The target was the bacterial nucleoid-associated protein LARV_03245.

Its sequence: MAKGFNRPAGGGGAGGGMMQQLRRLQEQMEQVQAQLADETVTASVGGGAVKVVMTGQQVCRSVEIDPEMLKDADAEMLQDLILSAVNSALDQSRELASNRMGPLAGGMPGMGF

The starting minibinder: SNLLRKARSPEEANAVILGAILVAMHEAGFEPEPGEDSEEERRLMEEYARRYHEFLERVRREQ

In silico complex, binder last:
């Protein structure tokens, strides 16, 4: 058992074990990313005419179009609504991820926030 | 600052968090203890720092 005999004496300050703490943070971030794969946001536009459901990892799960919308809309209007719903869902997905990941960065002592 | 909100992929979000921490530790004078990290860990840290700087440049250009 020769391991450990060369450990730094005194374990100076806040530097000891920092690489292990960073590895733990990386593992926590991976766990949050896995959770975001199952969490969803919903963008609804046109008073509910188009709804897009997207995960926190920006995977689209569903697109719903109100059948009543199809009676009165031309293709250009529908395309604009879908574009708006997709971009809104992407924005919401990024915000969800930021809200879940942000506390991980704040959990490192002395990071200057 | 909402820099994390400007990340456009899970990989970029990870780089923003880890890269910012690694840069802050370097600026504060933190150095790993001898034997604390491996060559693979150093390569990974360099990769996150590089991706973080690329992210900052992209955000700056988009403003």
């Amino acid at each position: 058992m020769a391991k450990g005999f060369n450990r730094p004496a005194g374990g100076g300050g806040a530097g000891g074990g920092m690489m292990q703490q960073l590895r733990r943070l990386q593992e926590q971030m991976e766990q949050v990313q896995a959770q975001l794969a199952d969490e969803t946001v919903t963008a609804s536009v046109g008073g509910g005419a188009v709804k897009v459901v997207m995960t926190g990892q920006q995977v689209c799960r569903s697109v719903e179009i109100d059948p009543e919308m199809l009676k009165d809309a031309d293709a250009e209007m529908l395309q604009d609504l879908i574009l708006s719903a997709v971009n809104s869902a992407l924005d919401q997905s990024r915000e969800l991820a930021s809200n879940r990941m942000g506390p991980l960065a704040g959990g490192m002592p002395g990071m200057g926030f | 600052s909402n820099l994390l909100r400007k990340a456009r992929s899970p990989e970029e979000a990870n780089a923003v968090i880890l890269g910012a921490i690694l840069v802050a530790m370097h600026e504060a004078g933190f150095e790993p203890e001898p034997g604390e990290d491996s060559e693979e860990e150093r390569r990974l840290m360099e990769e996150y720092a590089r991706r973080y700087h690329e992210f900052l440049e992209r955000v700056r250009r988009e403003q």

The structures and binding effects described here are computed predictions, which only experiments could confirm.

The first candidate carried two swaps, N14L and M25L, in the binder's second helix. Asn14 had touched target Met29 and hydrogen-bonded to Gln33, while Met25 lay against target Met18 and Leu22. The pair was expected to reduce affinity, so the starting design stayed. No reliable bound arrangement emerged, and neither swap could be blamed alone.

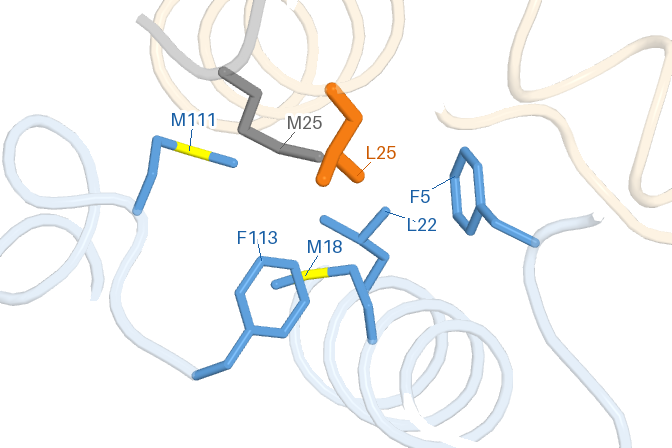
M25L is shown near target Met18 and Leu22, with the old side chain gray, the new one orange and target residues blue. Throughout, dashed lines are the polar contacts of just the one model drawn; some don't hold up in repeat predictions, and the text doesn't count them.

Next came L22I in the same helix and E36K in the following loop. Binder Leu22 had met the target's own Leu22, and Glu36 had hydrogen-bonded to the backbone of target Met18 and Met19. Predicted affinity hardly moved, and the swaps were dropped. Both new side chains only grazed the target, suggesting that those hydrogen bonds were dispensable.

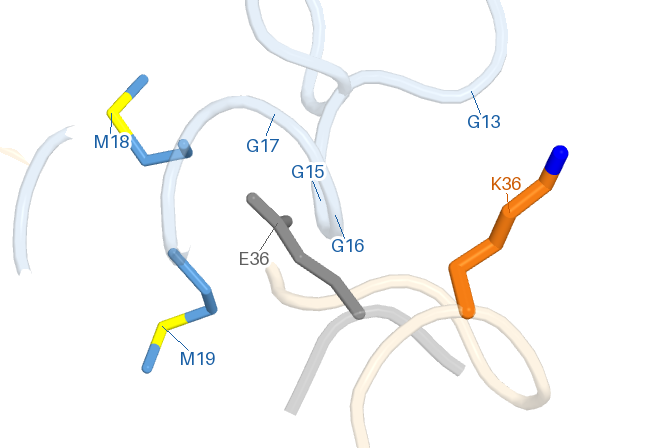
E36K is shown with target Gly16, Gly17, Met18 and Met19.

N14M replaced only the asparagine beside target Met29 and Gln33. This candidate was expected to be a much stronger binder and became the best design so far. Met14 gave up the hydrogen bond and nestled against target Met29, Glu30 and Met101, while binder Arg5 gained a salt bridge to target Glu95. A flexible, nonpolar side chain probably suited this methionine-rich patch better than a short amide.

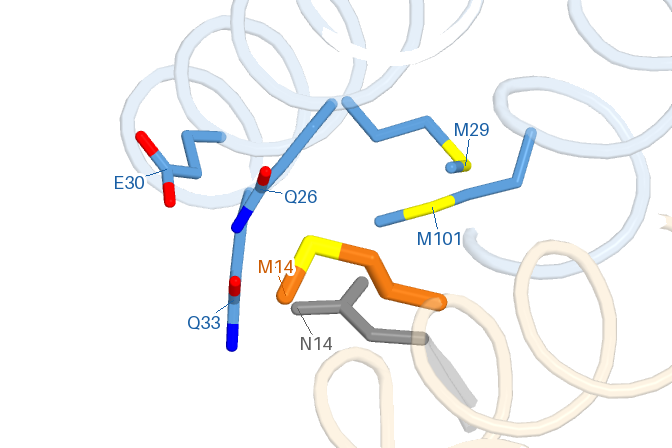
N14M is shown among target Met29, Glu30, Gln33 and Met101.

R8V altered the loop before the second helix, where the backbone of Arg8 hydrogen-bonded to target Gln58. It was expected to reduce affinity and was set aside. That bond survived, but binder Met14 lost target Met101, and binder Tyr48 lost its hydrogen bond to target Gln26. Branched valine may have changed how the loop seated the helices.

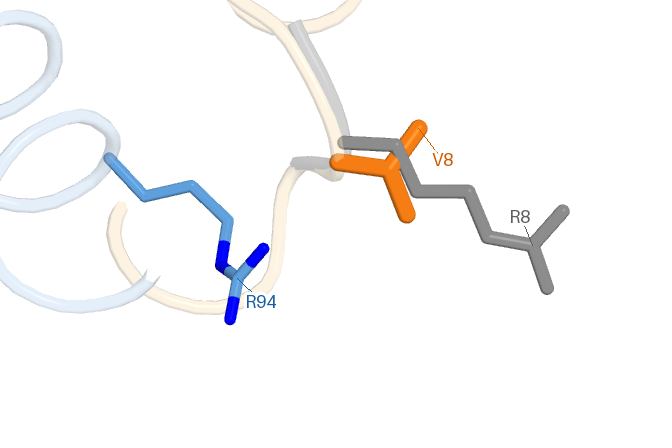
R8V is shown beside target Arg94.

Another candidate combined S1A at the binder's tip with P10A and E11M in the second helix. Pro10 had rested on target Leu36, Gln57 and Ala97, whereas the other two made only glancing contact. The prediction was a far weaker binder, which was discarded. Without a dependable model of the complex, the cause remained unclear.

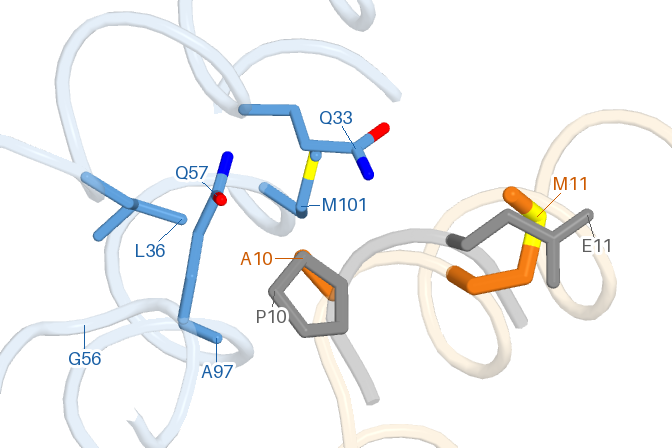
P10A and E11M are shown near target Gln33, Leu36, Gln57 and Ala97.

In the third helix, Y48R replaced the tyrosine that hydrogen-bonded to target Gln26. This lone swap was expected to reduce affinity sharply, so tyrosine stayed. The binder could no longer be placed with confidence. Perhaps a flexible, charged arginine could not supply the support of an aromatic ring.

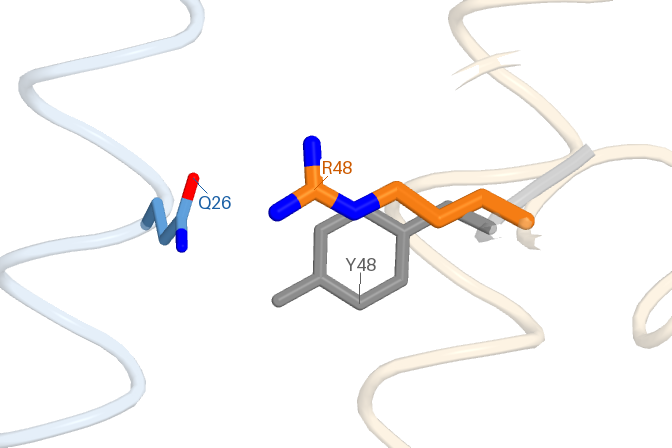
Y48R is shown with target Gln26.

L18M and D37A followed. Leu18, in the second helix, had contacted target Leu25, Gln26 and Met29, while loop residue Asp37 skimmed target Met19 and Arg23. Together they were expected to enhance affinity, and both were carried forward. The new residues kept the same partners, so the contacts did not explain the gain, though methionine may have fitted the surface more easily.

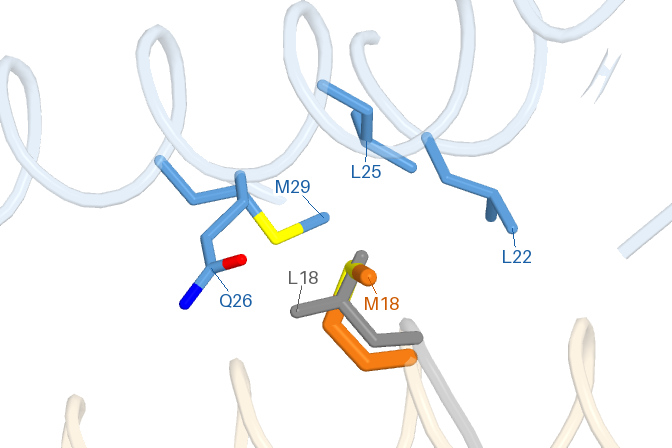
L18M is shown against target Leu22, Leu25, Gln26 and Met29.

The next candidate joined P10I, E41W and Y48T. Pro10 had sat by target Gln33, Leu36, Gln57 and Ala97; in the third helix, Glu41 formed a salt bridge with target Arg23, and Tyr48 bonded to target Gln26. A much weaker binder was predicted, and nothing was kept. The binder shifted, with Ile10 reaching target Met101 and Trp41 lying on target Met19 and Leu22. Both third-helix polar links vanished, and the new nonpolar contacts apparently did not compensate.

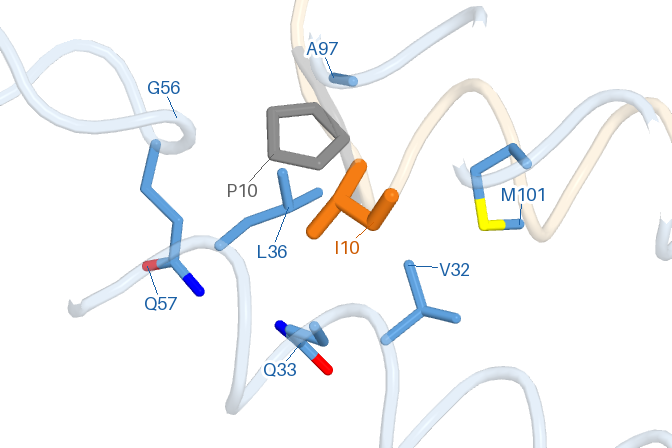
P10I is shown among target Gln33, Leu36 and Met101.

R8W and P10A changed two residues whose backbones hydrogen-bonded to target Gln58 and Gln33, respectively. They were expected to reduce affinity and went no further. The backbone of Trp8 now bonded to target Arg94, and that of Ala10 to target Gln58, suggesting a less favorable seating of this turn.

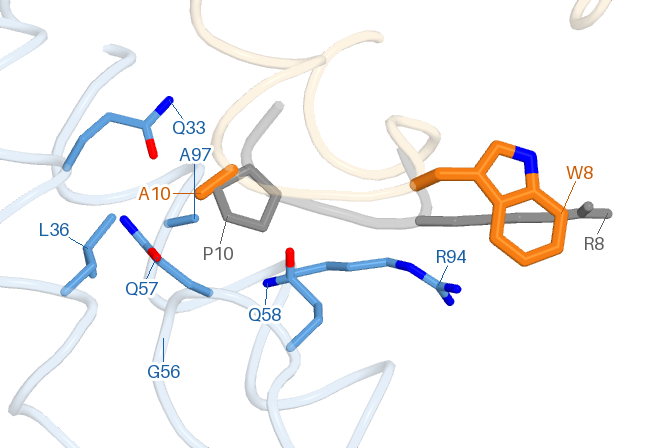
R8W and P10A are shown near target Gln33, Gln58 and Arg94.

Then came E11T, E31Y and Y48N. Glu11 had brushed target Gln33, loop residue Glu31 had no lasting partner, and Tyr48 bonded to target Gln26. Affinity was expected to fall steeply, ruling the set out. Thr11 hydrogen-bonded to target Gln33, Tyr31 grazed target Arg7, and Asn48 preserved the Gln26 bond, yet binder Met14 and Met18 both lost touch with Gln26. Possibly position 48 needed its ring as well as its hydrogen bond, though the swaps could not be separated.

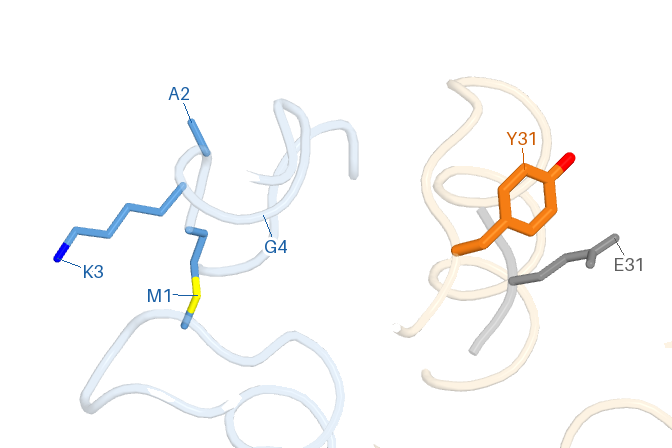
E31Y is shown with target Met1, Ala2, Lys3 and Gly4.

F30W and E33L in the long loop were combined with E41R. Phe30 had no consistent contact at this stage, Glu33 skimmed target Gly4, Phe5 and Asn6, and Glu41 paired with target Arg23. This candidate was expected to be a far weaker binder and was dropped. It yielded no trustworthy placement, but repulsion between binder Arg41 and target Arg23 was one plausible contributor.

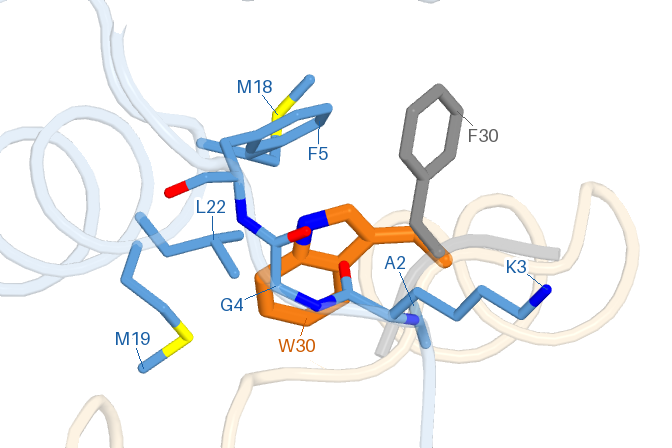
F30W is shown overlaid on the earlier design's pose, near target Phe5, Met18 and Met19.

P10K, E11F and F30L replaced the proline against target Leu36, Gln57 and Ala97, the glutamate near target Gln33, and the unengaged loop phenylalanine. Expected affinity was about the same, leaving the best design so far in place. Lys10 leaned on target Gln33, Phe11 found no stable partner, and Leu30 brushed target Met18. New packing, including binder Ile17 on target Leu25, may have offset the losses. Proline was evidently not indispensable.

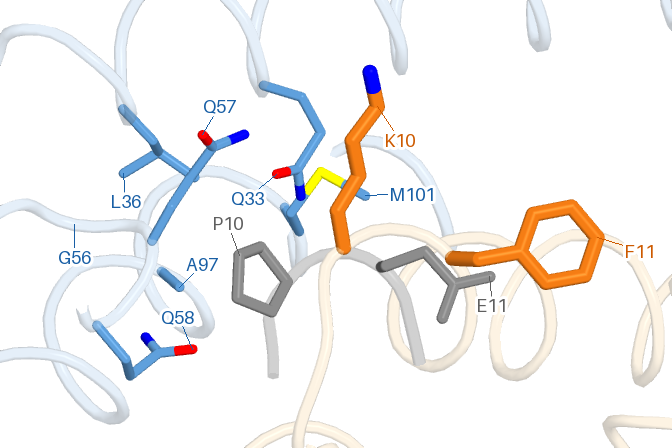
P10K and E11F are shown near target Gln33, Leu36 and Gln57.

M14Y put an aromatic ring where methionine had touched target Gln26, Met29, Glu30 and Met101. It was expected to reduce affinity, so methionine remained. The binder moved, and Tyr14 hydrogen-bonded to target Gln26 while binder Met18 and Tyr48 lost their hold on it. The rigid ring probably displaced useful contacts in making its own.

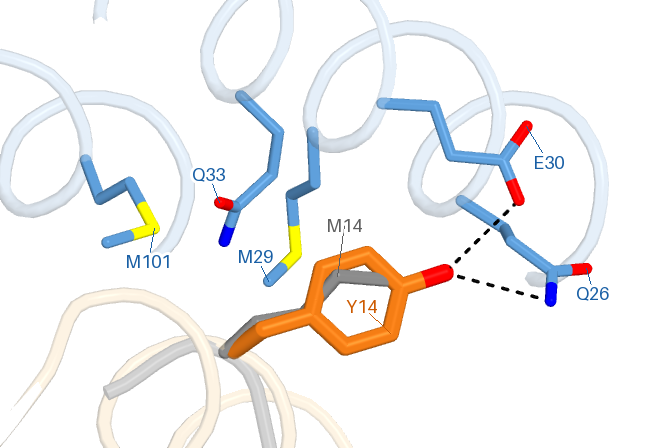
M14Y is shown among target Gln26, Met29, Glu30 and Gln33.

Another candidate brought together I21A and L22I in the second helix and G35W in the loop. Ile21 had contacted target Met108 and Met111, binder Leu22 only just reached target Leu22, and Gly35 had no regular partner. A stronger binder was predicted, and it became the best design so far. Ala21 kept both methionines, Ile22 settled onto target Leu22, and Trp35 grazed target Asn6 and Ala9. Binder Leu3, Leu4 and Val16 gained target Phe113, although binder Met14 lost several partners. The smaller alanine may have made room for the target's tail, but no swap was tested alone.

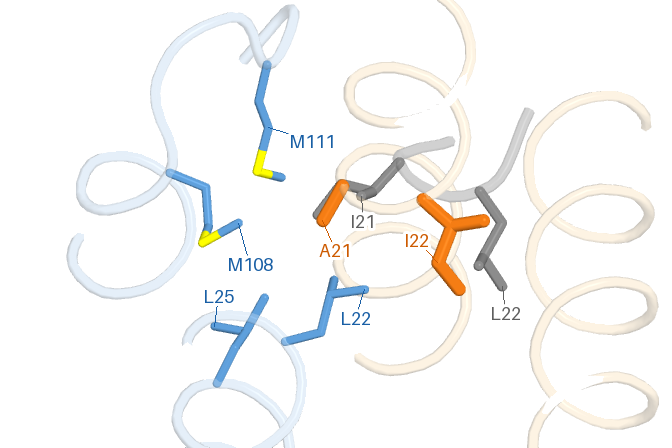
I21A and L22I are shown with target Leu22, Leu25, Met108 and Met111.

On that background came P10Y, W35L and E41L. Pro10 had contacted target Gln33, Gln57 and Gln58, Trp35 lay near target Asn6 and Ala9, and Glu41 held target Arg23. The trio was expected to reduce affinity greatly and was rejected. In a shifted complex, Tyr10 met target Met29, Gln33 and Met101, Leu35 had no steady partner, and Leu41 met target Met18 and Met19. Binder Glu40 took over the salt bridge, but Leu3 and Leu4 lost target Phe113, so the repositioning itself may have been costly.

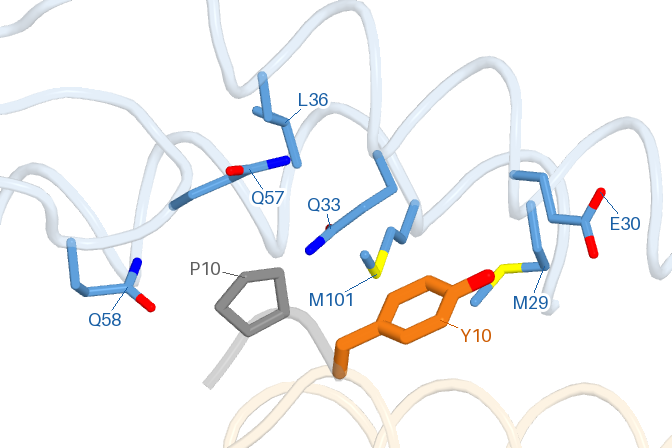
P10Y is shown near target Met29, Gln33 and Met101.

F30Y added a hydroxyl to the loop ring that now rested on target Ala14 and Met18. It was expected to leave affinity essentially unchanged, and phenylalanine was retained. Tyr30 still touched target Met18 and made no new hydrogen bond, so the hydroxyl seemed to offer little.

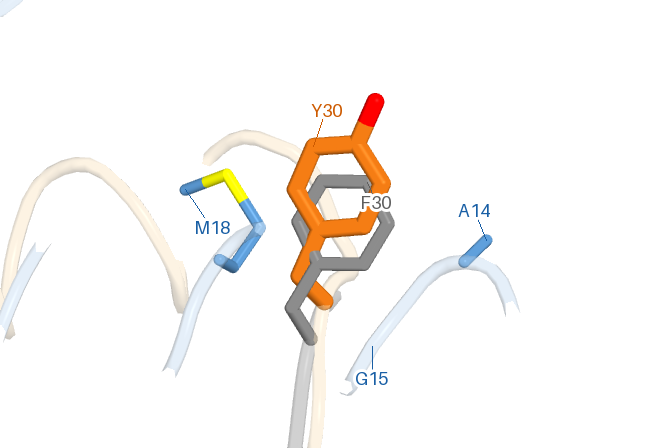
F30Y is shown with target Ala14, Gly15 and Met18.

A20L in the second helix was tried with the loop swaps P32V and S38H. Ala20 had touched target Phe113, Pro32 lay on target Met19, and Ser38 had no persistent contact. The candidate was expected to be a much weaker binder and was not kept. Val32 retained Met19, but neither Leu20 nor His38 engaged the target, and the binder shifted, taking its Leu3 and Leu4 off Phe113. Leucine may have crowded that ring's space, though the loop swaps could also have mattered.

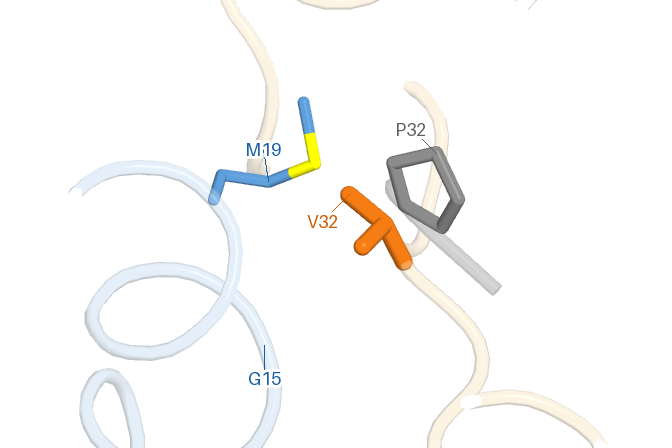
P32V is shown beside target Gly15 and Met19.

E36L changed the loop glutamate whose backbone hydrogen-bonded to target Arg23. Reduced affinity was predicted, so glutamate stayed. Leu36 kept that bond and added contact with target Gly15, leaving the decline unexplained by the contacts.

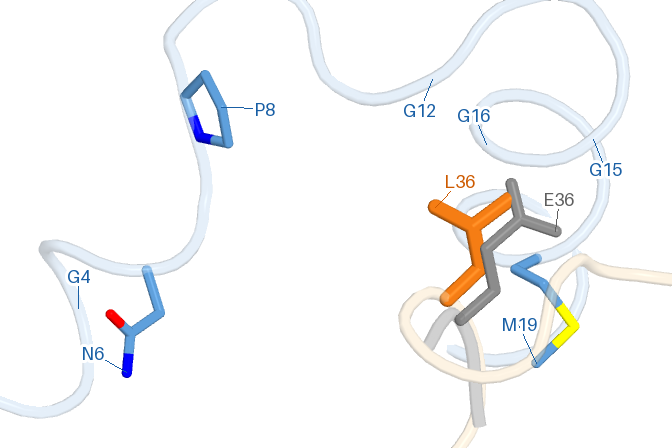
E36L is shown near target Gly15, Gly16 and Met19.

In the first helix, L4D and R5L replaced the leucine on target Phe113 and the arginine paired with target Glu95. They were expected to give a weaker binder and were set aside. Asp4 hydrogen-bonded to target Ser98 and Leu5 leaned on it, while binder Val16 also lost Phe113. Those serine contacts were probably a poor exchange for aromatic packing and a salt bridge.

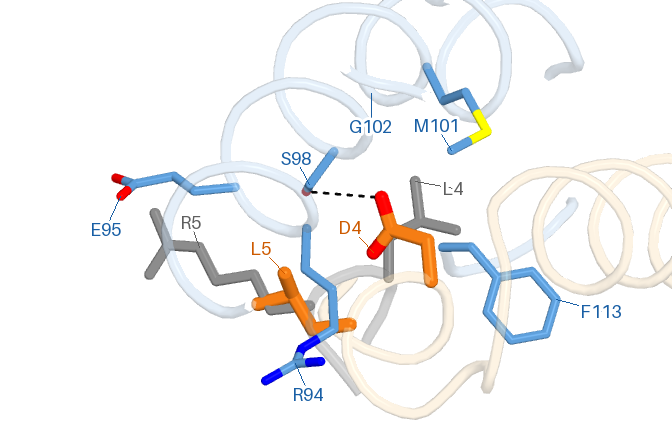
L4D and R5L are shown with target Glu95, Ser98 and Phe113.

The best design overall thus carried N14M, L18M, I21A, L22I, G35W and D37A. It had a confidently modelled interface and was expected to be a far stronger binder than the start.

Its sequence: SNLLRKARSPEEAMAVIMGAAIVAMHEAGFEPEPWEASEEERRLMEEYARRYHEFLERVRREQ

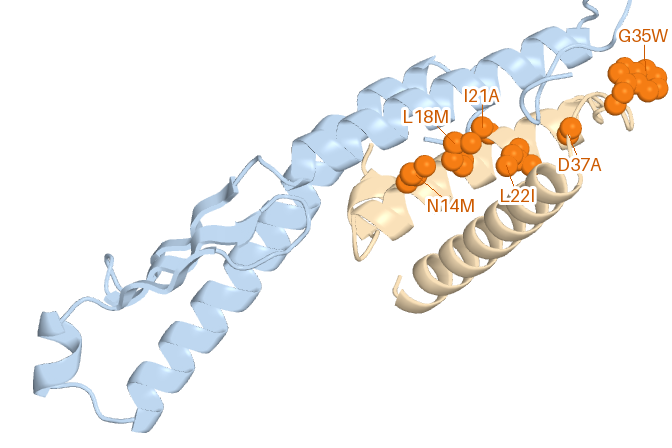
The final complex is shown with the target pale blue, the binder pale orange and the side chains that differ from the start as orange spheres.

What the predictions favored was a nonpolar second helix laid against the target's methionines and leucines. Binder Met14, Ile17, Met18, Ile22 and Met25 carried that face, and the clearest single gain came from methionine at 14, which outperformed asparagine and tyrosine. The favored design had small alanines at 20 and 21, although the evidence for them came from combined swaps, and its Leu3, Leu4 and Val16 gathered around target Phe113.

Around that core, the predictions favored complementary charges, with binder Arg5 facing target Glu95 and binder Glu41 facing target Arg23. Single swaps supported keeping the binder's Arg8, Glu36 and especially Tyr48. Proline remained a sound choice at 10, and position 30 accepted either phenylalanine or tyrosine. The predictions argued against combinations that removed those charges, put a bulky nonpolar residue at 10 or enlarged position 20. New contacts tended not to pay when they came with a shift of the whole binder.